Side-chain edits in a nanobody designed against holo-[acyl-carrier-protein] synthase

The starting design is a nanobody (VHH) modelled against a mostly helical face of holo-[acyl-carrier-protein] synthase from Paenibacillaceae. All structures and outcomes here reflect a computed picture of the interface, not laboratory measurements.

Target sequence: MIYGIGHDVLDIDRISALMEGRLRDKFIERVLTAREIELSHCRGRKLPEYVAGRFSAKEAIVKALGCGIGSILGFTDIEIVPDGLGKPEVRLSAEAWSRLGLPKGHNYKIHLTITHERRLASAFAVVEQQSQL

Starting nanobody: QVQLQESGGGLVQPGGSLRLSCAASGFISGFAIMSWVRQAPGKGLEVVSDIFSPVGLTYYADSVRGRFTISRDNAKNTLYLQMNSLKPEDTAVYYCAKESFSGGGGPSYYRGPGTQVTVSS

The predicted pose of the binder on its target:
């Protein structure tokens, strides 16, 4: 059963501007988990695109869950890491699922795709409530 | 174009408080970086504080950290600076600024005419 869907698009140049300024380190630490920061080290000049993709993806995910970014679910409560084929996989902690009022988080699957163009990052998320049957 | 108008400046004694406001006419994206910058007599521009509302990020210059608080009300299209424990060295013209992006040149600032703050006994 589809629990929700969410979509987000943003201008990568707005992320680039943040990352060229005084807010860079605070922005990265607010948006990315420690694991995602570690994975970002090889991005070089593509780092703003990577961060924009993660920002857009996390916005799409919270829209699909029916919440906003805030005290219930922050950016760093959502971790997006690639699988063996490079597909983005989404993880939330048991505590994050509980704060959402969905304590059986293992019954939910979050599907995610991220698309980049030179100027845009776009993400689409589907939250599926899985039947045990 | 956006027009920015600062207000709330004035003369205050050391240790006092002021609240600056910046009204914007026209659209400002919620994704925009908004700033307070100041120019003390005979000095260049100093960035006092920035705010990026979508993720709740703020920046404060070391000289004002713990004394000043930036906030933004997107519904009222208004930026604020709460200034507490004011010192004579805070005397300056204070400008509200919006970061503007241009291709290839990095960010630029779009600012109002400023409001004078004078801290003196």
């Amino acid at each position: 059963m589809i629990y929700g869907i969410g979509h987000d698009v943003l201008d990568i140049d707005r992320i680039s501007a943040l990352m060229e300024g005084r807010l860079r380190d605070k922005f990265i630490e607010r948006v990315l988990t420690a694991r995602e920061i570690e994975l970002s080290h090889c991005r070089g000049r593509k780092l703003p695109e990577y961060v924009a993709g993660r920002f857009s993806a996390k916005e799409a995910i919270v829209k699909a869950l029916g919440c906003g970014i805030g005290s219930i679910l922050g950016f760093t409560d959502i971790e997006i890491v690639p699988d063996g084929l490079g597909k983005p996989e989404v993880r939330l902690s048991a505590e994050a699922w509980s704060r959402l009022g969905l304590p059986k988080g293992h019954n939910y699957k979050i599907h995610l795709t991220i698309t980049h163009e030179r100027r845009l990052a776009s993400a689409f998320a589907v939250v599926e409530q899985q039947s045990q049957l | 174009q956006v027009q920015l108008q600062e207000s709330g400046g004035g003369l205050v004694q050391p240790g006092g408080s002021l609240r600056l406001s910046c009204a914007a006419s026209g659209f400002i994206s919620g994704f925009a970086i908004m700033s307070w910058v100041r120019q003390a007599p005979g000095k260049g521009l100093e960035v006092v504080s920035d705010i990026f509302s979508p993720v709740g990020l703020t920046y404060y210059a070391d000289s004002v950290r713990g004394r000043f608080t930036i906030s933004r009300d997107n519904a009222k299209n208004t930026l604020y600076l709460q200034m507490n424990s004011l010192k004579p060295e805070d005397t300056a013209v204070y400008y509200c600024a919006k970061e503007s992006f241009s291709g290839g040149g990095g960010p630029s600032y779009y600012r109002g005419p400023g409001t004078q703050v004078t801290v003196s006994s």

Numbering runs sequentially along each chain rather than by an antibody scheme. In the binder's CDR1, Phe31 rests against target Arg14, Ile15 and Phe55, and Ile33 against target Leu18. In CDR2, Phe52, Val55 and Leu57 gather around target Phe27. Binder Asp50 forms a salt bridge with target Arg22, a loop residue that binder Val47 and Tyr59 also touch. From CDR3, Phe101 reaches target Ala17.

Each candidate is made from, and compared with, the best design so far, called the template.

What happens with leucine in place of Phe52 in CDR2 and arginine in place of Gly106 in CDR3?

Result: Computed binding goes down sharply. Phe52 lies against target Leu18 and Phe27, while Gly106 has no lasting contact. The candidate cannot be placed reliably on the target, and neither edit can be blamed alone.

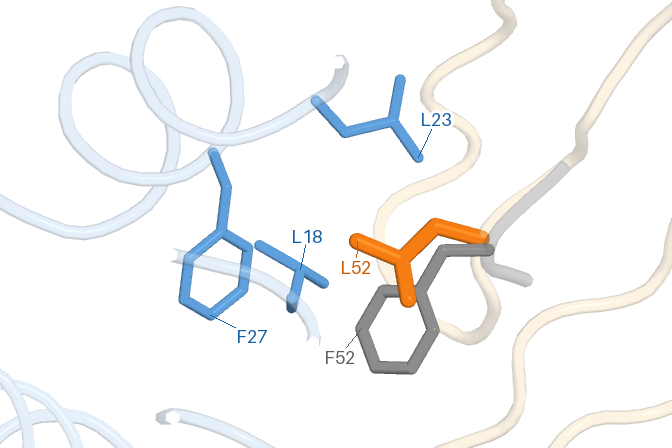
Leucine in place of Phe52 near target Leu18, Leu23 and Phe27, with the old side chain gray, the new one orange and target residues blue. Only one of the repeated predictions is pictured each time, with dashes for its possible hydrogen bonds; the description keeps to bonds found in a majority of the models.

How does CDR1 fare with methionine in place of Phe31 and valine in place of Ile33?

Result: The pair is predicted to strengthen binding, and this candidate becomes the template. Met31 keeps the contact with target Phe55 but gives up the ring's contacts with Arg14 and Ile15. Val33 still meets target Leu18 and adds Leu23. A flexible chain and a smaller branched one may settle more easily against these hydrophobic helix residues, though the credit cannot be divided.

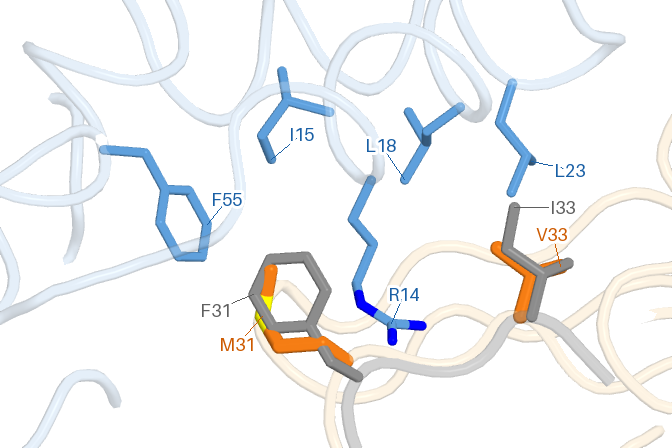
Methionine in place of Phe31 and valine in place of Ile33, with target Arg14, Ile15, Leu18, Leu23 and Phe55.

What follows from leucine in place of Phe52, now with glutamine in place of Glu99 in CDR3?

Result: This candidate is predicted to bind far more weakly. The edits remove the ring beside target Leu18 and Phe27 and the charge that pairs with target Arg14, and no dependable arrangement emerges. Both Leu52 candidates fare poorly, which suggests that the ring matters without isolating its effect.

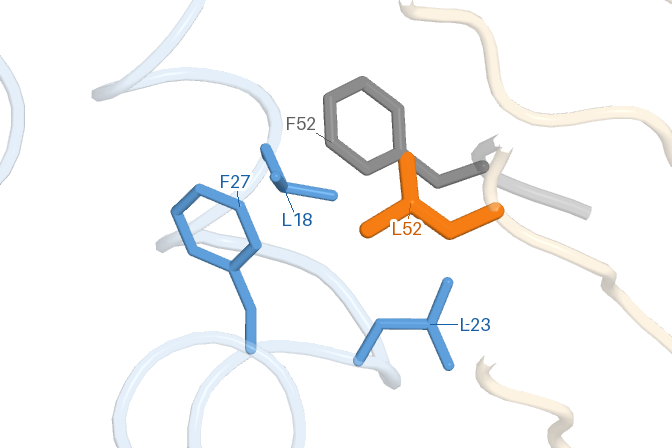
Leucine in place of Phe52, beside target Leu18, Leu23 and Phe27.

What does leucine in place of Phe101 do in CDR3?

Result: Computed binding is about the same, so the template stays. The ring contacts target Ala17 and Leu18, whereas leucine only grazes Asp13, Arg14 and Ala17. The ring's packing seems to contribute little.

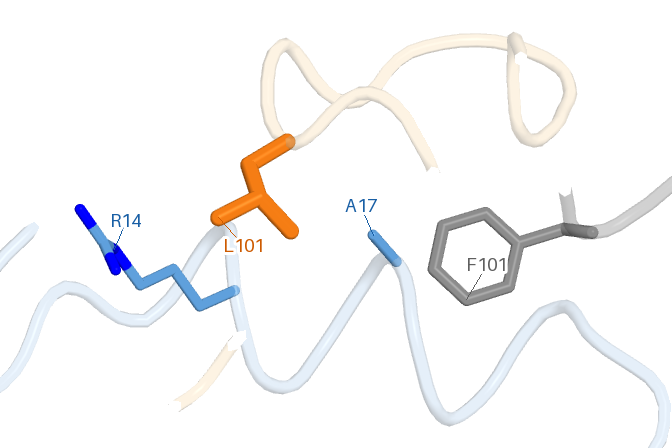
Leucine in place of Phe101 near target Arg14 and Ala17, with the old binder overlaid on the new pose.

And histidine in place of Phe101?

Result: Predicted binding hardly moves, and the edit is not kept. Histidine retains target Ala17 and trades Leu18 for Asp13. The position apparently accepts a polar ring as readily as a hydrophobic one.

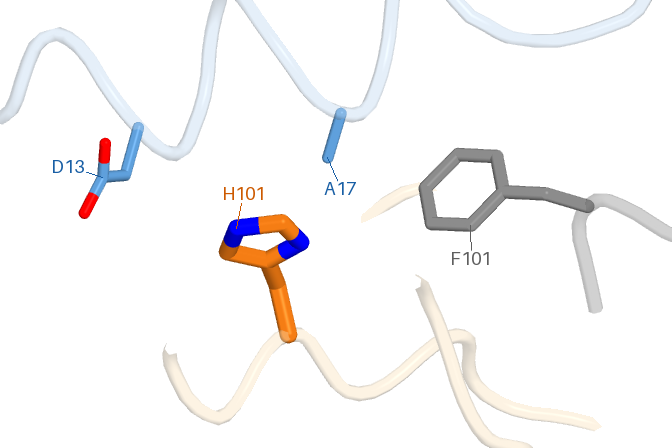
Histidine in place of Phe101 near target Asp13 and Ala17, with the old binder overlaid on the new pose.

What comes of glutamine in place of Ser35 in CDR1 and tyrosine in place of Leu57 in CDR2?

Result: The combination is computed to be highly unfavorable. Ser35 just brushes target Arg22, and Leu57 nestles among target Lys26, Phe27 and Arg30. Both replacements are larger and may crowd the interface, but the candidate has no trustworthy placement in which to check this.

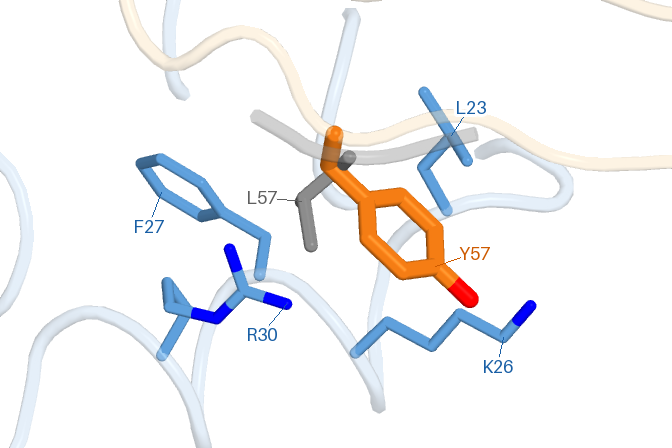
Tyrosine in place of Leu57, superimposed on the template's pose, with target Leu23, Lys26, Phe27 and Arg30.

How do valine in place of Tyr59 in CDR2 and tryptophan in place of Glu99 affect the design?

Result: Together they are predicted to weaken binding greatly. In the template, Tyr59 leans on target Arg22 and Glu99 forms a salt bridge with target Arg14. The edits take a ring from one arginine and a negative charge from the other. Either loss could matter, and the new arrangement is too uncertain to interpret.

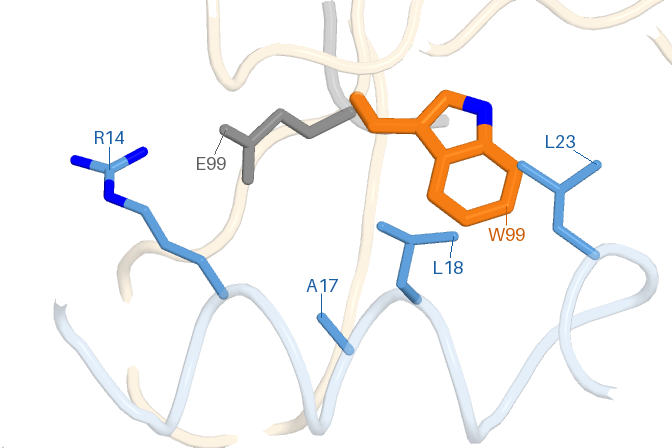
Tryptophan in place of Glu99, with target Arg14, Ala17, Leu18 and Leu23.

What about asparagine in place of Tyr59, on its own?

Result: Computed binding holds roughly level, and the template keeps tyrosine. Asparagine leaves target Arg22, touches Leu23 and hydrogen-bonds to Lys26, while binder Leu57 exchanges target Arg30 for Leu23. The new contacts plausibly offset the lost ones.

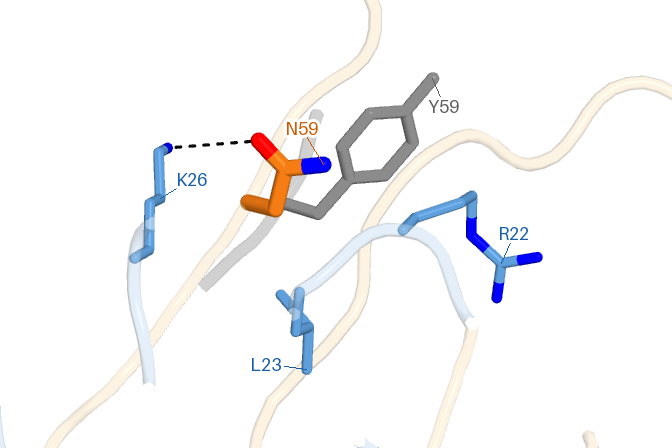
Asparagine in place of Tyr59, with target Arg22, Leu23 and Lys26.

How does CDR2 respond to phenylalanine in place of Pro54?

Result: Computed binding goes down steeply. Proline makes only glancing contact with target Phe55, Ile69 and Phe75, and the edited binder finds no convincing position. Despite the hydrophobic surroundings, the ring may be too large, or the loop may depend on proline's rigidity.

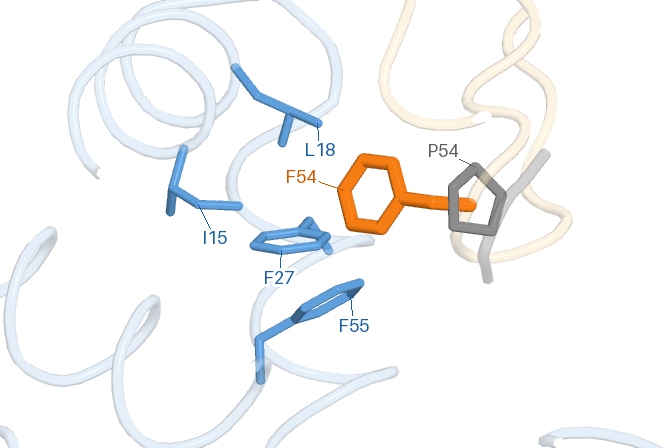
Phenylalanine in place of Pro54, superimposed on the template's pose, with target Ile15, Leu18, Phe27 and Phe55.

One position along, what does leucine in place of Val55 do?

Result: The candidate is predicted to bind more tightly and becomes the template, retaining Met31 and Val33. Like valine, leucine sits against target Phe27, Arg30, Phe55 and Phe75, with a backbone hydrogen bond to Arg30. Its longer chain probably fills this aromatic pocket more fully. Elsewhere, binder Leu57 gains target Leu23, and binder Arg65 is no longer close to the similarly charged target Lys26, both of which may help.

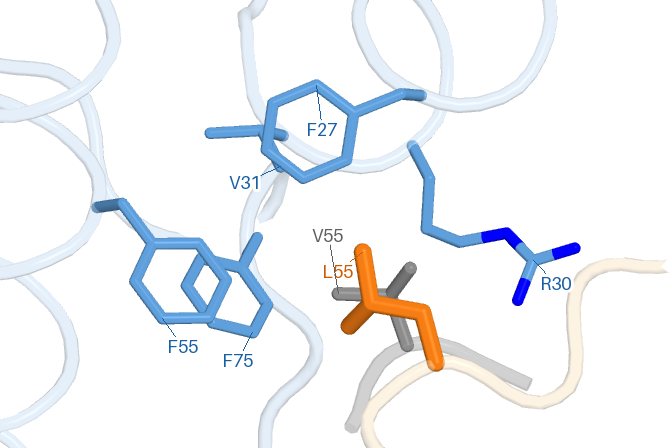
Leucine in place of Val55, among target Phe27, Arg30, Val31, Phe55 and Phe75.

What is the effect of isoleucine in place of Val33 with glycine in place of Asp50 in CDR2?

Result: The pair is computed to be about neutral and is not carried forward. Glycine gives up the salt bridge to target Arg22 and the contact with Leu23. Ile33 keeps target Leu18 and swaps Leu23 for Ala17, while binder Leu55 loses target Phe55. New contacts may compensate: binder Tyr59 meets target Leu23, binder Phe101 meets target Ser16, and binder Ser102 makes a backbone hydrogen bond to target Glu20. In this combination, the salt bridge appears dispensable.

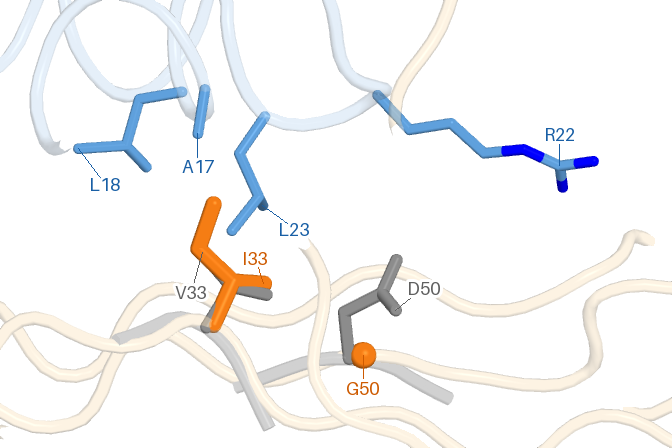
Isoleucine in place of Val33 and glycine in place of Asp50, with target Ala17, Leu18, Arg22 and Leu23.

How does leucine in place of Phe101 behave now that the template carries Leu55?

Result: Predicted binding is essentially unchanged, and phenylalanine stays. The ring touches target Ala17, while leucine has no consistent partner, again suggesting that this position bears little load.

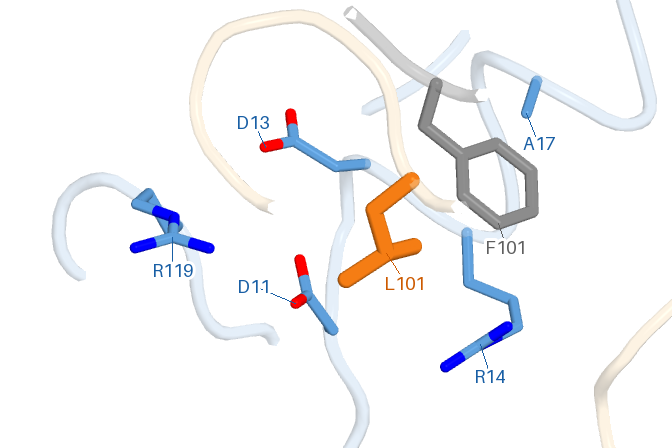
Leucine in place of Phe101, with target Asp11, Asp13, Arg14, Ala17 and Arg119.

What happens in CDR1 with glutamine in place of Ser29 and glutamate in place of Ser35?

Result: These edits are predicted to weaken binding severely. Gln29 loses serine's faint contact with target Arg14, while Glu35 turns a faint contact with target Arg22 into a salt bridge. The binder shifts, however, parting its Val33 from target Leu18 and its Leu57 from target Leu23. The new charge pair seems a poor exchange for that hydrophobic packing, though either edit could cause the shift.

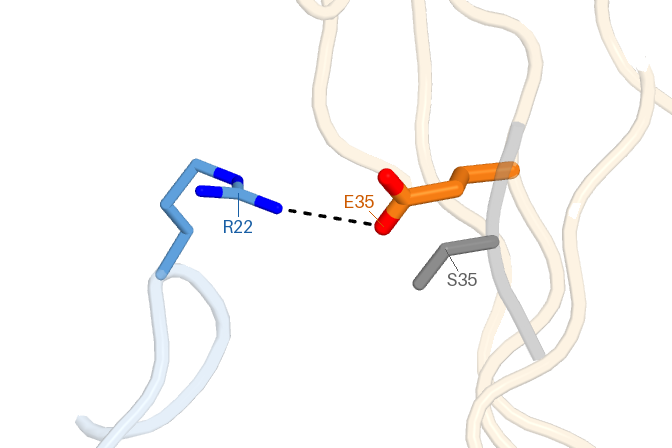
Glutamate in place of Ser35, with target Arg22.

What does aspartate in place of Phe52 bring?

Result: Much weaker binding is predicted. Aspartate keeps target Leu18 and forms a salt bridge with Arg14, but loses Phe27. Binder Met31 gains a backbone hydrogen bond to target Arg14, and binder Leu55 loses its packing against target Arg30. As the Leu52 candidates also suggest, this hydrophobic patch seems to need a broad ring that polar bonds do not replace.

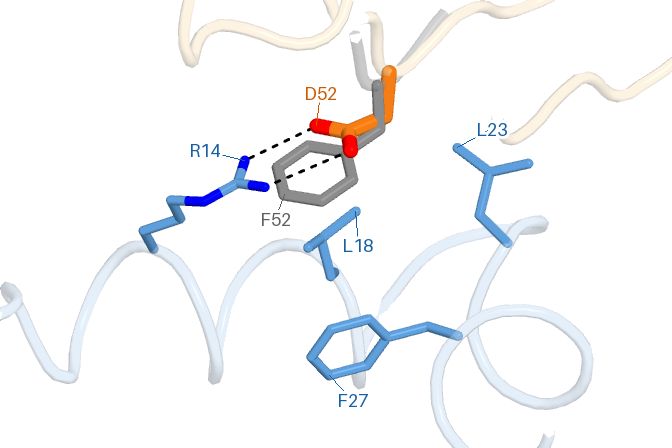
Aspartate in place of Phe52, with target Arg14, Leu18, Leu23 and Phe27.

How does serine in place of Met31 compare?

Result: Computed binding goes down. In the current template, methionine lies along target Arg14 and Phe55, whereas serine only skims Arg14. A short polar side chain probably cannot reach the aromatic surface.

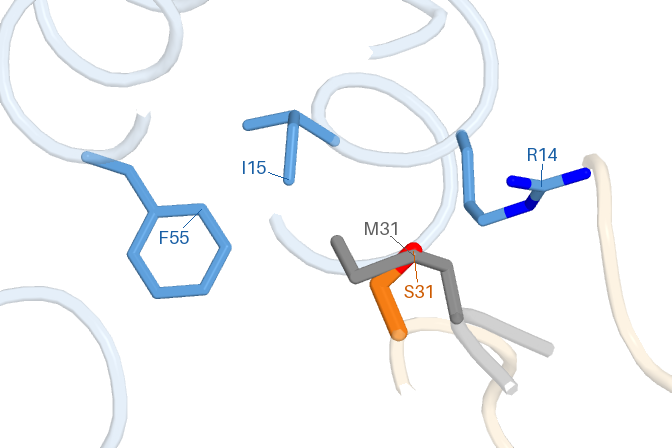
Serine in place of Met31, with target Arg14, Ile15 and Phe55.

What follows in CDR2 from methionine in place of Leu55 and leucine in place of Thr58?

Result: The pair is computed to be unfavorable. Met55 keeps leucine's contacts and adds target Val31, and Leu58 preserves the backbone hydrogen bond to target Lys26. Binder Met31 loses target Arg14, but the contacts otherwise leave the decline unexplained, and neither edit is tested alone.

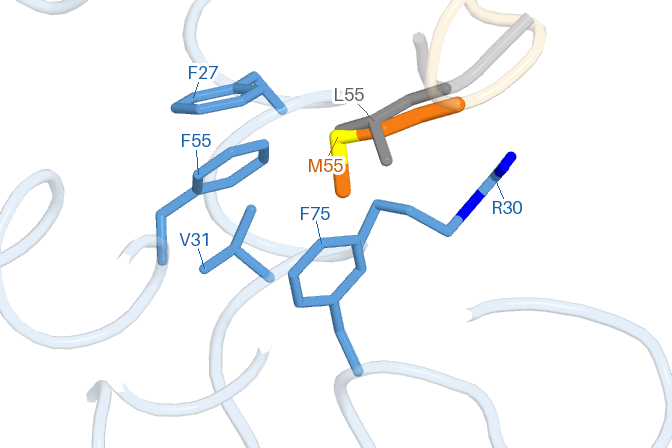
Methionine in place of Leu55, among target Phe27, Arg30, Val31, Phe55 and Phe75.

What is the effect of leucine in place of Tyr59?

Result: The candidate is predicted to bind far more weakly. Leucine touches target Arg22 as tyrosine does, and binder Leu57 loses target Leu23, a small change for so large a drop. Since asparagine is tolerated on an earlier template and the valine-bearing candidate is not, this spot near target Arg22 and Lys26 may prefer a side chain with a polar group.

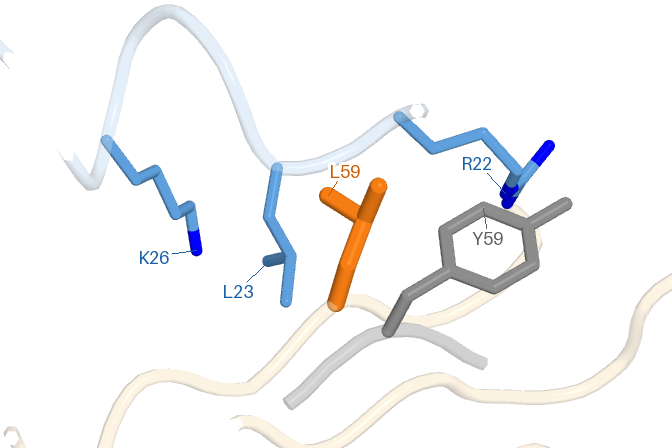
Leucine in place of Tyr59, with target Arg22, Leu23 and Lys26.

The best design overall carries methionine in place of Phe31, valine in place of Ile33 and leucine in place of Val55. It is predicted to bind far more tightly than the starting design, with moderate confidence in the modelled interface.

Final nanobody: QVQLQESGGGLVQPGGSLRLSCAASGFISGMAVMSWVRQAPGKGLEVVSDIFSPLGLTYYADSVRGRFTISRDNAKNTLYLQMNSLKPEDTAVYYCAKESFSGGGGPSYYRGPGTQVTVSS

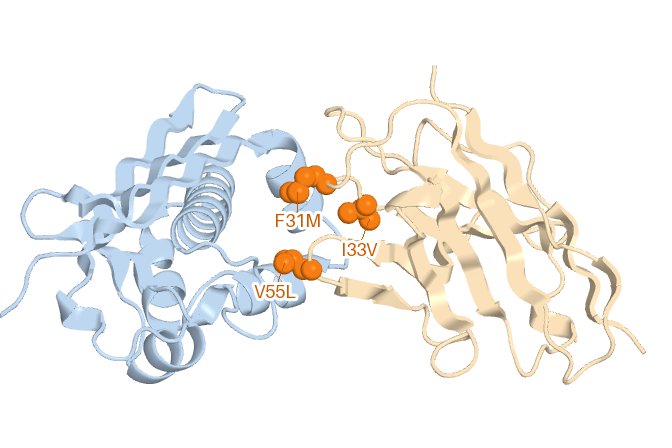
The whole final complex, with the target pale blue, the binder pale orange and side chains that differ from the start as orange spheres.

For this target, the predictions favor a closely fitted hydrophobic interface carried mainly by CDR2. They favor an aromatic ring at binder position 52 against target Leu18 and Phe27, and leucine at binder position 55 among target Phe27, Phe55 and Phe75. Binder Leu57 sits alongside, and backbone hydrogen bonds from binder positions 55 and 58 reach target Arg30 and Lys26. In CDR1, the favored pairing is a long, flexible, nonpolar side chain at 31 with a compact valine at 33. Binder position 59 does best with tyrosine or asparagine, both able to hydrogen-bond, while 101 accepts phenylalanine, leucine or histidine.

On the binder, the predictions argue against removing the ring at 52, putting a bulky ring at 54, shortening 31 to serine or making 59 purely aliphatic. Larger residues at 35 and 57 and replacements for Glu99 also look risky, although they appear only in paired edits. Neither candidate that gains a salt bridge while losing hydrophobic contact comes out ahead, so the predictions favor preserving that packing over adding charge partners for the target's arginines.